The target is a diguanylate cyclase from Gammaproteobacteria, a member of the enzyme family that makes the bacterial messenger cyclic di-GMP. Its site combines a hydrophobic patch, formed by strands and a neighboring helix, with loops that offer prolines for packing and backbone groups for hydrogen bonding. The binder is a nanobody, numbered sequentially along its chain rather than by an antibody scheme.

Target sequence: MQYVTTPPLSLIAIDLDHFKAINDQYNHQVGDAVLKEFVHLVQKLLRPSDLLSRTGGEEFAVLLPDTDLEEAGQIAERLRQRLEHCVLAVERQQIRVTISLGVAQYHHPNETIKDWFNSADTLLYRAKRNGRNRVEVEPH

Starting nanobody: QVQLVESGGGLVQAGGSLRLSCAASGFTDEPLIQAWYRQAPGKEREWVAAIYWQFSGTKYADSVKGRFTISRDNAKNTVYLQMNSLKPEDTAVYYCYVFSGGGYWGQGTQVTVSA

In silico complex, binder last:
């Protein structure tokens, strides 16, 4: 049976918790290495269709095609847990870092792409205000 | 109004090549995603390859990596799927998909790969 529908599309906004403190405690070279190891670890957990992109200094986004809100929340929580339980070996240092994540699904047709990105960003900032090392998922 | 027209499908022997085209018109903004999906008889539609414009990335399903190449000709507003080393398992209806403020599908083009 063939069907034609708009596949669900979700976005995860990510920020590394206390990244400035890593730069301050060590240096920018260590901080850059932490970002590179973060990217490596996240890429291993994503599907071939998923796209990880850097949106700022320590800010990232994951674009999740064919992914509804519940699935995106599960992916985000898996990322959070993996980072929480991981020690990054970078520049002869052993560094622990956590991430905060905001998760939003695109709500066609009543939402613009900008509104969707802003929703994920707002949820990310809520995760940071609510204690960091957490996932905030869009309410219904 | 957004229109997507696929072409380039057909019958080909295993090991052969085909190039699918998806001509797009009616877009007001640059698309976020341009992709190909396929649906084999009795199976669900599956993602094959995509271009993510704002992120300058291309991605491929594991089953087609190294054999298929997605590309775009901006002058013709057309996305291509170059399919090499085709296998009978690649037999399917191939659908063009564009995300630009919403998801839009083409009507599909049949690809049949004979043993």
């Amino acid at each position: 049976m063939q069907y034609v529908t708009t596949p669900p599309l979700s976005l995860i906004a990510i920020d590394l918790d206390h990244f400035k403190a890593i730069n301050d405690q060590y240096n920018h070279q260590v901080g850059d290495a932490v970002l590179k190891e973060f990217v490596h670890l996240v890429q291993k957990l994503l599907r071939p269709s998923d796209l990880l992109s850097r949106t700022g200094g320590e800010e990232f986004a994951v674009l999740l095609p064919d992914t509804d809100l519940e699935e995106a929340g599960q992916i985000a929580e898996r990322l959070r847990q993996r980072l929480e339980h991981c020690v990054l070996a970078v520049e002869r240092q052993q560094i622990r870092v956590t991430i905060s994540l905001g998760v939003a699904q695109y709500h066609h047709p009543n939402e613009t792409i900008k509104d969707w990105f802003n929703s994920a960003d707002t949820l990310l900032y809520r995760a940071k205000r609510n204690g960091r090392n957490r996932v905030e998922v869009e309410p219904h | 109004q957004v229109q997507l027209v696929e072409s380039g499908g057909g019958l080909v022997q295993a090991g052969g090549s085909l190039r699918l085209s998806c001509a797009a018109s009616g877009f007001t903004d640059e698309p976020l995603i341009q992709a190909w999906y396929r649906q084999a008889p009795g199976k669900e539609r599956e993602w094959v390859a995509a271009i993510y414009w704002q992120f300058s990335g291309t991605k491929y399903a594991d089953s087609v990596k190294g054999r298929f190449t997605i590309s775009r000709d901006n002058a013709k507003n057309t996305v291509y799927l170059q399919m090499n080393s085709l296998k009978p398992e690649d037999t399917a209806v191939y659908y063009c998909y564009v995300f630009s403020g919403g998801g839009y599908w083409g009507q599909g083009t049949q690809v049949t790969v004979s043993a």

In the starting complex, binder I33, Y52, F55 and F99 cover a patch that includes target L9, L51, L63 and I113. Binder Y97 and W105 rest against target P7, while framework W47 meets target P48 and S49, and framework Y37 hydrogen-bonds to target D66.

All structures and outcomes described here are computed, not measured, and come from evaluating predicted interfaces. Each mutant is compared with its parent, the best design up to that point.

## Mutant 1: I33Y and S56D

As a result of I33Y and S56D, predicted affinity increases. In CDR1, I33 packs against target L9 and L63, whereas Y33 lies against target P65, a common pairing of an aromatic ring with proline. Position 56 in CDR2 has no steady contact as serine or aspartate, but nearby binder K59 gains a hydrogen bond to the backbone of target D50. The credit cannot be divided between the substitutions, and both pass into the new parent.

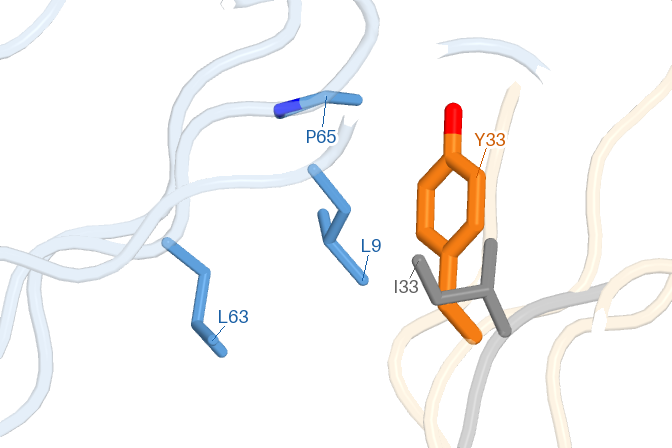
I33Y is shown with target L9, L63 and P65; in the close-ups, the old side chain is gray, the new one orange and the target's residues blue. Throughout, dashed lines are the polar contacts of just the one model drawn; the discussion ignores those that don't recur across predictions.

## Mutant 2: G101F

G101F amounts to a large loss for predicted binding. The CDR3 glycine makes a backbone hydrogen bond to target Y106, and phenylalanine exchanges it for packing against target T112. A bulky, nonpolar ring may be poorly suited to this loop-lined edge of the site. The parent keeps G101.

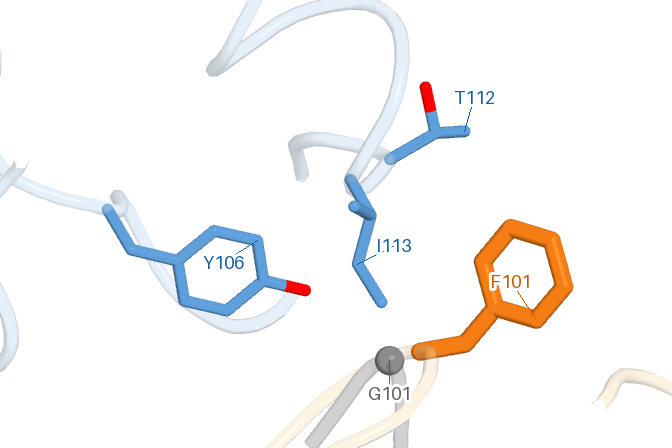
G101F is shown with target Y106, T112 and I113.

## Mutant 3: Y52Q

The Y52Q variant is predicted to be a much weaker binder than its parent. In CDR2, Y52 does two jobs, packing against target L51 and L63 and hydrogen-bonding to the backbone of target S49. With glutamine, no reliable pose emerges, so its contacts cannot be described. An amide can form hydrogen bonds but probably cannot replace a broad ring over the leucines. Y52 stays.

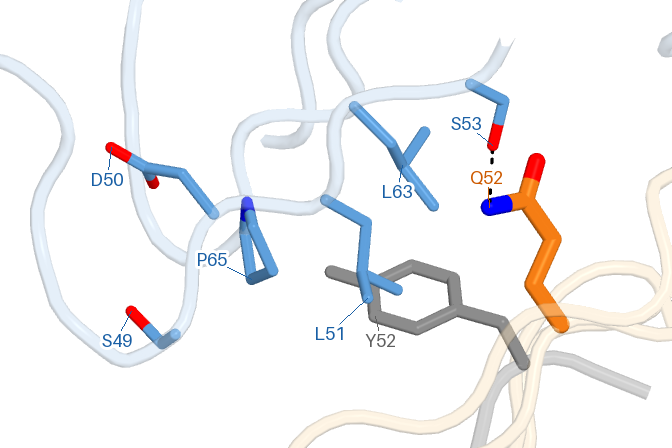
Y52Q is shown with target S49, D50, L51, S53, L63 and P65.

## Mutant 4: F55L

For F55L, the computed binding verdict is unfavorable. F55, also in CDR2, spans target L51, S53, L63 and F117, while leucine reaches only L51 and S53. Both side chains are hydrophobic, so the loss likely reflects the smaller one's incomplete coverage of the patch. F55 is retained.

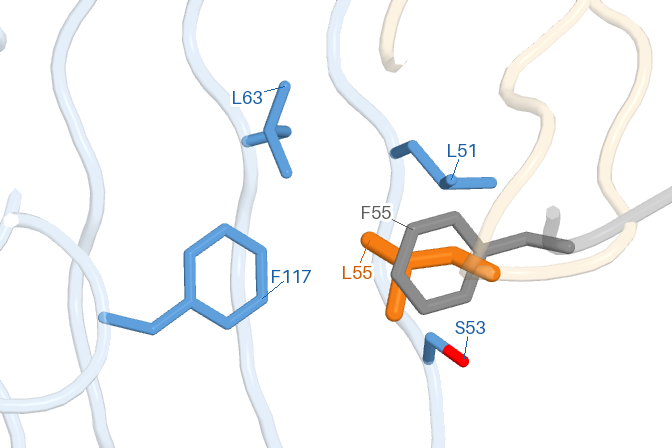
F55L is shown with target L51, S53, L63 and F117.

## Mutant 5: Y97W

With Y97W, predicted affinity falls sharply. At the base of CDR3, tyrosine and tryptophan both pack against target P7, so the contacts do not explain the result. The larger indole may fit the available space poorly. The parent is unchanged.

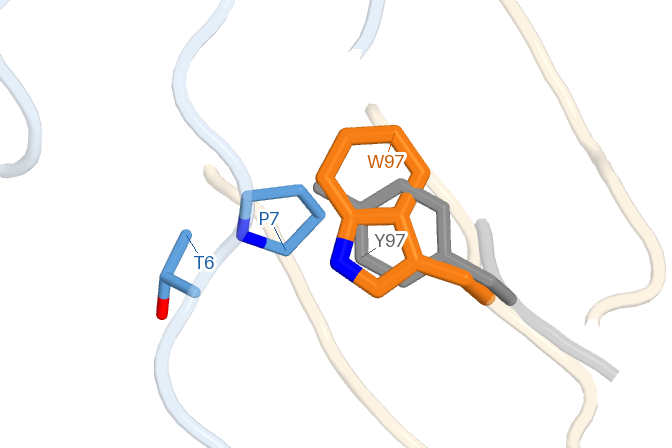
Y97W is shown with target T6 and P7.

## Mutant 6: G101N

G101N registers as a gain for modelled binding. The glycine's backbone hydrogen bond to target Y106 gives way to a bond from N101 to the backbone of target I113, and binder L32 begins to pack against I113 as well. A short amide seems well matched to the exposed backbone where the target's loop enters a helix. Since the Y106 bond is dispensable here, its loss alone is unlikely to explain G101F. G101N joins the parent.

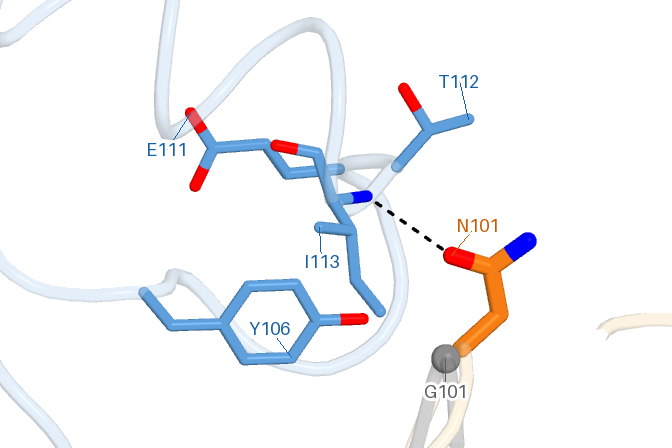
G101N is shown with target Y106, E111, T112 and I113.

## Mutant 7: G103S

The G103S variant is expected to bind more strongly than its parent. This CDR3 position only grazes target T6 and H108 with either residue, and the contact changes lie elsewhere. Binder F99 gains packing against target W116 and binder N101 against target I113, while binder W105 loses its hydrogen bond to the backbone of target T5. Serine, being less flexible than glycine, may settle the loop into a better fit. G103S is carried forward.

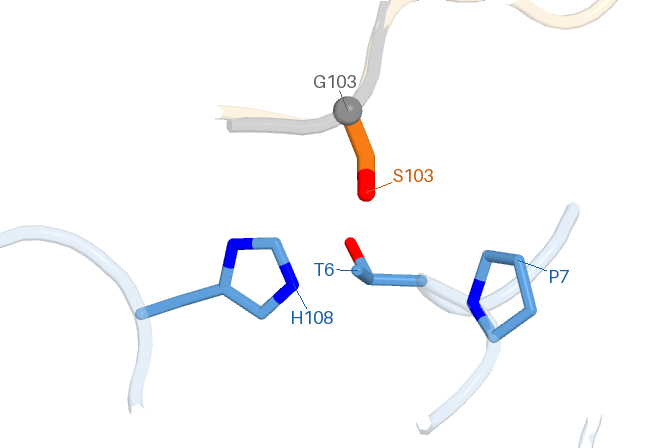
G103S is shown with target T6, P7 and H108.

## Mutant 8: Y52M

Turning to Y52M, the predicted effect on binding is strongly unfavorable. In place of tyrosine's packing on target L51 and L63 and its hydrogen bond to the backbone of target S49, methionine yields no dependable binding geometry. Neither a polar nor a hydrophobic flexible chain has replaced Y52, which suggests that its rigid ring, perhaps together with its hydroxyl, is what matters. The tyrosine remains.

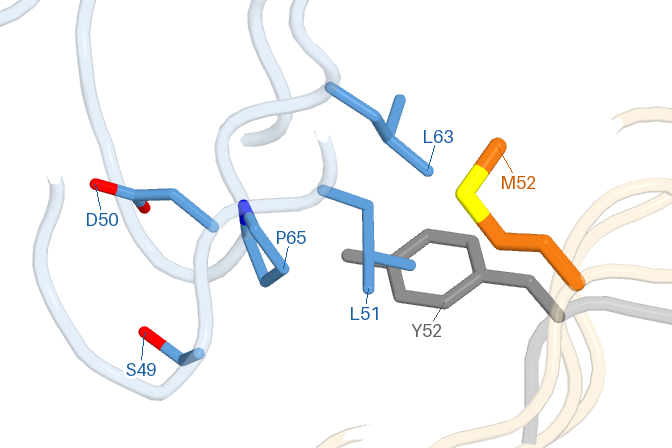
Y52M is shown with target S49, D50, L51, L63 and P65.

## Mutant 9: Y97W in the current parent

As a result of Y97W, now made alongside N101 and S103, computed affinity decreases steeply. The ring still packs against target P7, but binder N101 loses both its hydrogen bond and its packing with target I113. The indole may displace CDR3, although those particular losses cannot account for the earlier result in a parent without N101. Y97 is kept.

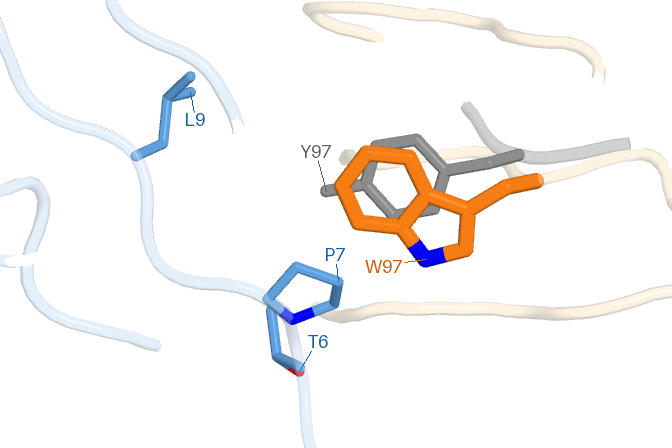
Y97W is shown with target T6, P7 and L9.

## Mutant 10: N101F

N101F represents a major loss for predicted binding. In the parent, N101 packs against target T112 and I113 and hydrogen-bonds to the I113 backbone. With phenylalanine, the modelled pose is too uncertain to assign contacts. The ring cannot make a side-chain hydrogen bond, and its poor showing against glycine too suggests that bulk is part of the problem. N101 stays.

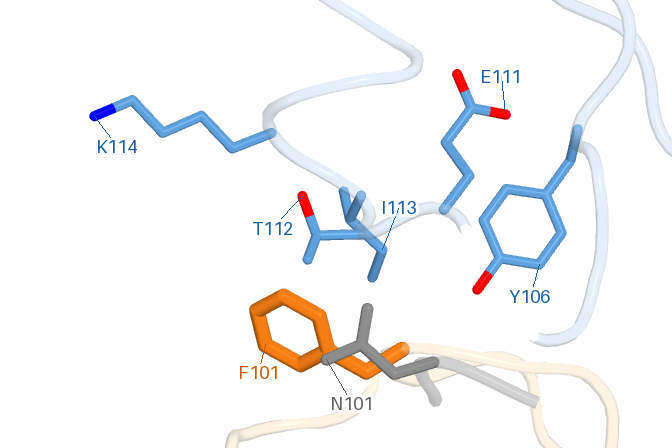
N101F is shown with target Y106, E111, T112, I113 and K114.

## Mutant 11: G57A

The G57A variant is a stronger predicted binder than its parent. The CDR2 glycine has no persistent contact with the target, and alanine just brushes target L51. So light a touch explains little by itself. The methyl group may extend the hydrophobic surface a little, or steady the loop that carries binder Y52 and F55. G57A enters the parent.

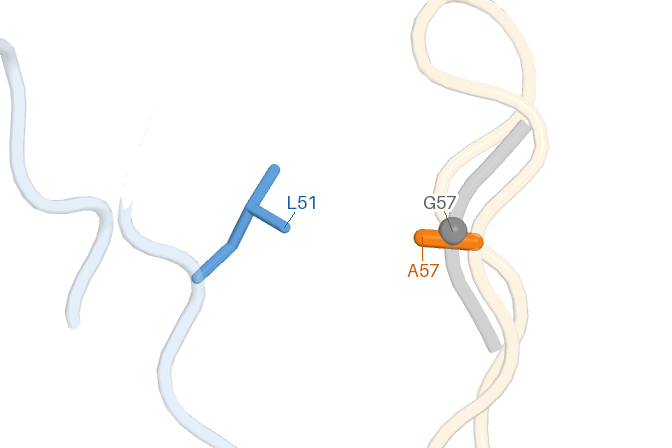
G57A is shown with target L51.

## Mutant 12: N101Y

For N101Y, the modelled binding verdict is unfavorable. Asparagine's hydrogen bond and packing with target I113 disappear, and tyrosine makes only glancing contact with target Y106 and P109. Tyrosine can hydrogen-bond, but its hydroxyl probably sits too far from the binder backbone to stand in for the short amide. N101 is retained.

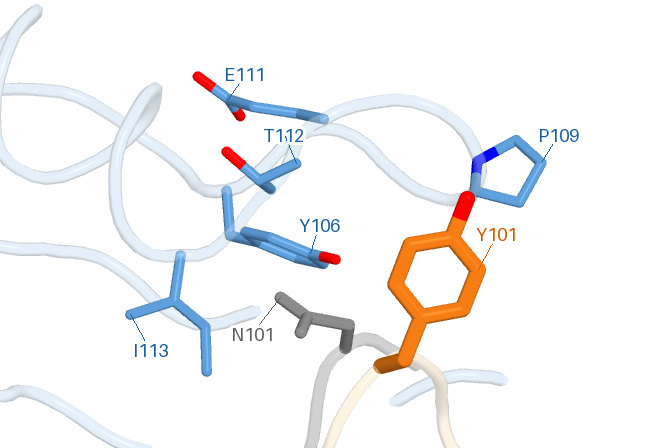
N101Y is shown with target Y106, P109, E111, T112 and I113.

## Mutant 13: L32H

With L32H, predicted affinity drops substantially. Leucine and histidine both pack against target I113 from CDR1, but the surrounding contacts shift. Binder F55 loses target L63 and binder N101 loses its hydrogen bond to I113, while binder Y52 gains packing against target P65. A flat, polar imidazole may fit this hydrophobic spot less well and disturb the neighboring loops. The parent keeps L32.

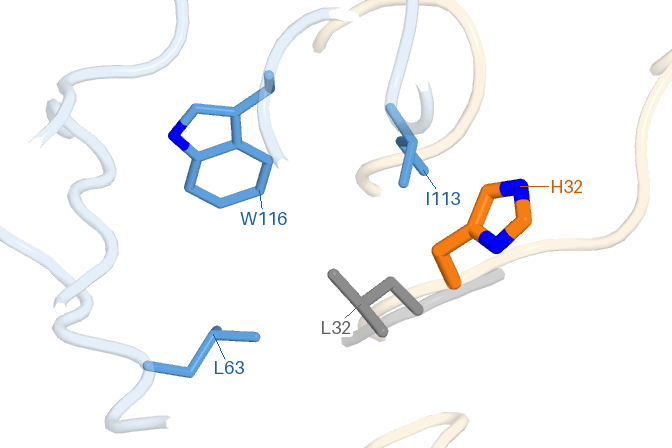
L32H is shown with target L63, I113 and W116.

## Mutant 14: Y33H

Y33H comes out as a heavy loss for computed binding. Histidine packs against target P65 just as tyrosine does, so the contacts offer no explanation. One possibility is that the smaller, more polar ring is a poorer neighbor for the hydrophobic patch. Y33 stays.

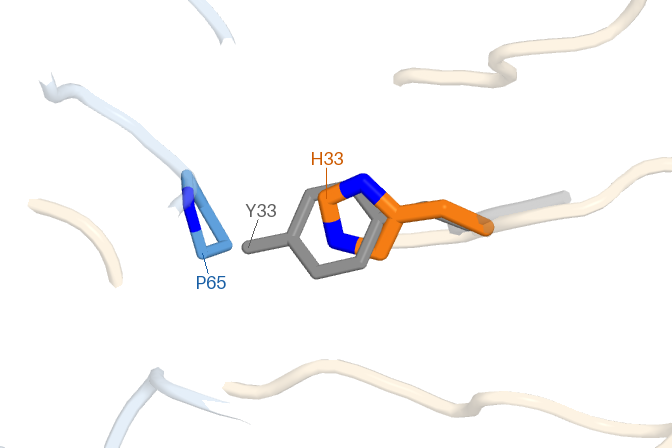
Y33H is shown with target P65.

## Mutant 15: F99W

The F99W variant is expected to bind far more weakly than its parent. In CDR3, F99 packs among target L9, Y106, I113 and W116. Tryptophan keeps three of these partners but loses I113, and binder L32 loses I113 too. The pocket appears sized for a phenyl ring, with the indole perhaps holding the target helix away. F99 is kept.

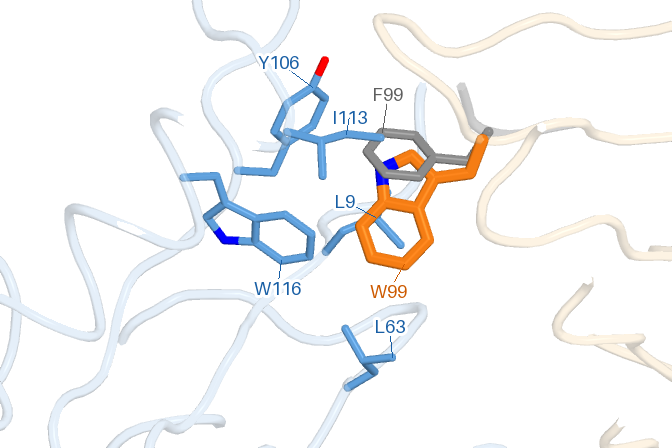
F99W is shown with target L9, L63, Y106, I113 and W116.

## Mutant 16: S100W and N101R

Taking S100W and N101R together, the predicted verdict on binding is unfavorable. In CDR3, S100 lightly touches target I113, whereas W100 finds no steady partner. R101 gives up asparagine's hydrogen bond and packing with I113 for a bond from its own backbone to target Y106. Binder L32 moves from target I113 to W116, and binder S103 gains packing against target T6. The retreat from I113 is a plausible cause, though neither substitution can be singled out. Neither is adopted.

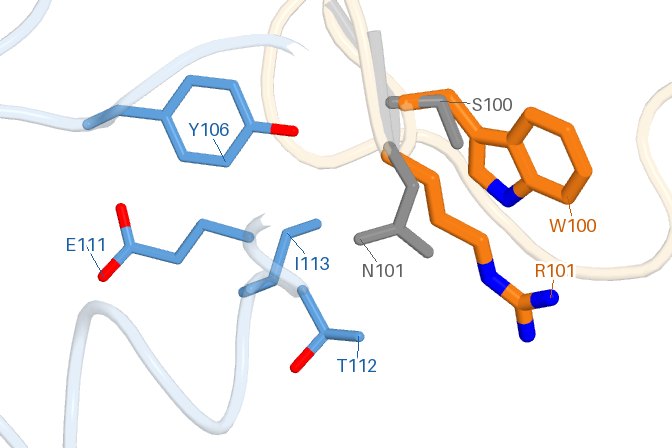
S100W and N101R are shown with target Y106, E111, T112 and I113.

## The final design

The best design is mutant 11, which carries I33Y, S56D, G57A, G101N and G103S. It is predicted to bind far better than the starting nanobody, and its interface is modelled with confidence.

Final nanobody: QVQLVESGGGLVQAGGSLRLSCAASGFTDEPLYQAWYRQAPGKEREWVAAIYWQFDATKYADSVKGRFTISRDNAKNTVYLQMNSLKPEDTAVYYCYVFSNGSYWGQGTQVTVSA

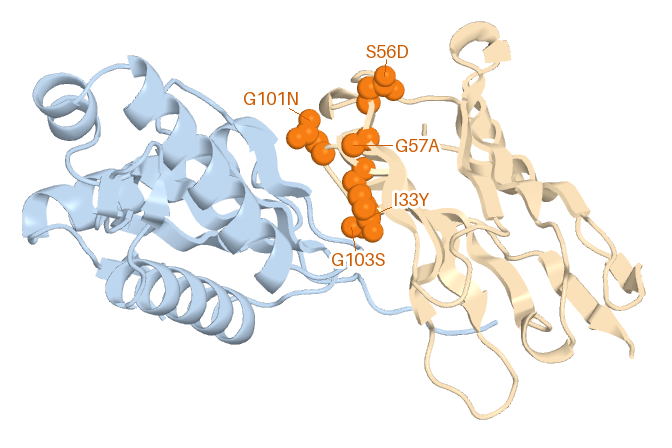
The whole final complex is shown with the target in pale blue, the binder in pale orange and the side chains that differ from the start as orange spheres.

## What the target wants

The predictions favor aromatic side chains of a particular size across the hydrophobic surface. Binder Y52 and F55 cover target L51 and L63, with Y52 also bonding to the S49 backbone. Binder F99 sits among target L9, Y106, I113 and W116, while binder Y33 and Y97 meet target P65 and P7, respectively.

At target I113, the models prefer a leucine at binder position 32 and a short amide at 101 that can reach the target backbone. Small side chains, alanine at 57 and serine at 103, are favored over glycine despite little direct contact. Around the rim, binder Y37, R45 and K59 hydrogen-bond to the target, and W47 and W105 add packing, but these positions, like D56 on its own, remain untested.

The predictions argue against glutamine or methionine at 52, leucine at 55, histidine at 32 or 33, tryptophan at 97 or 99, and phenylalanine or tyrosine at 101. On this surface, they favor a close match of size and polarity over added bulk.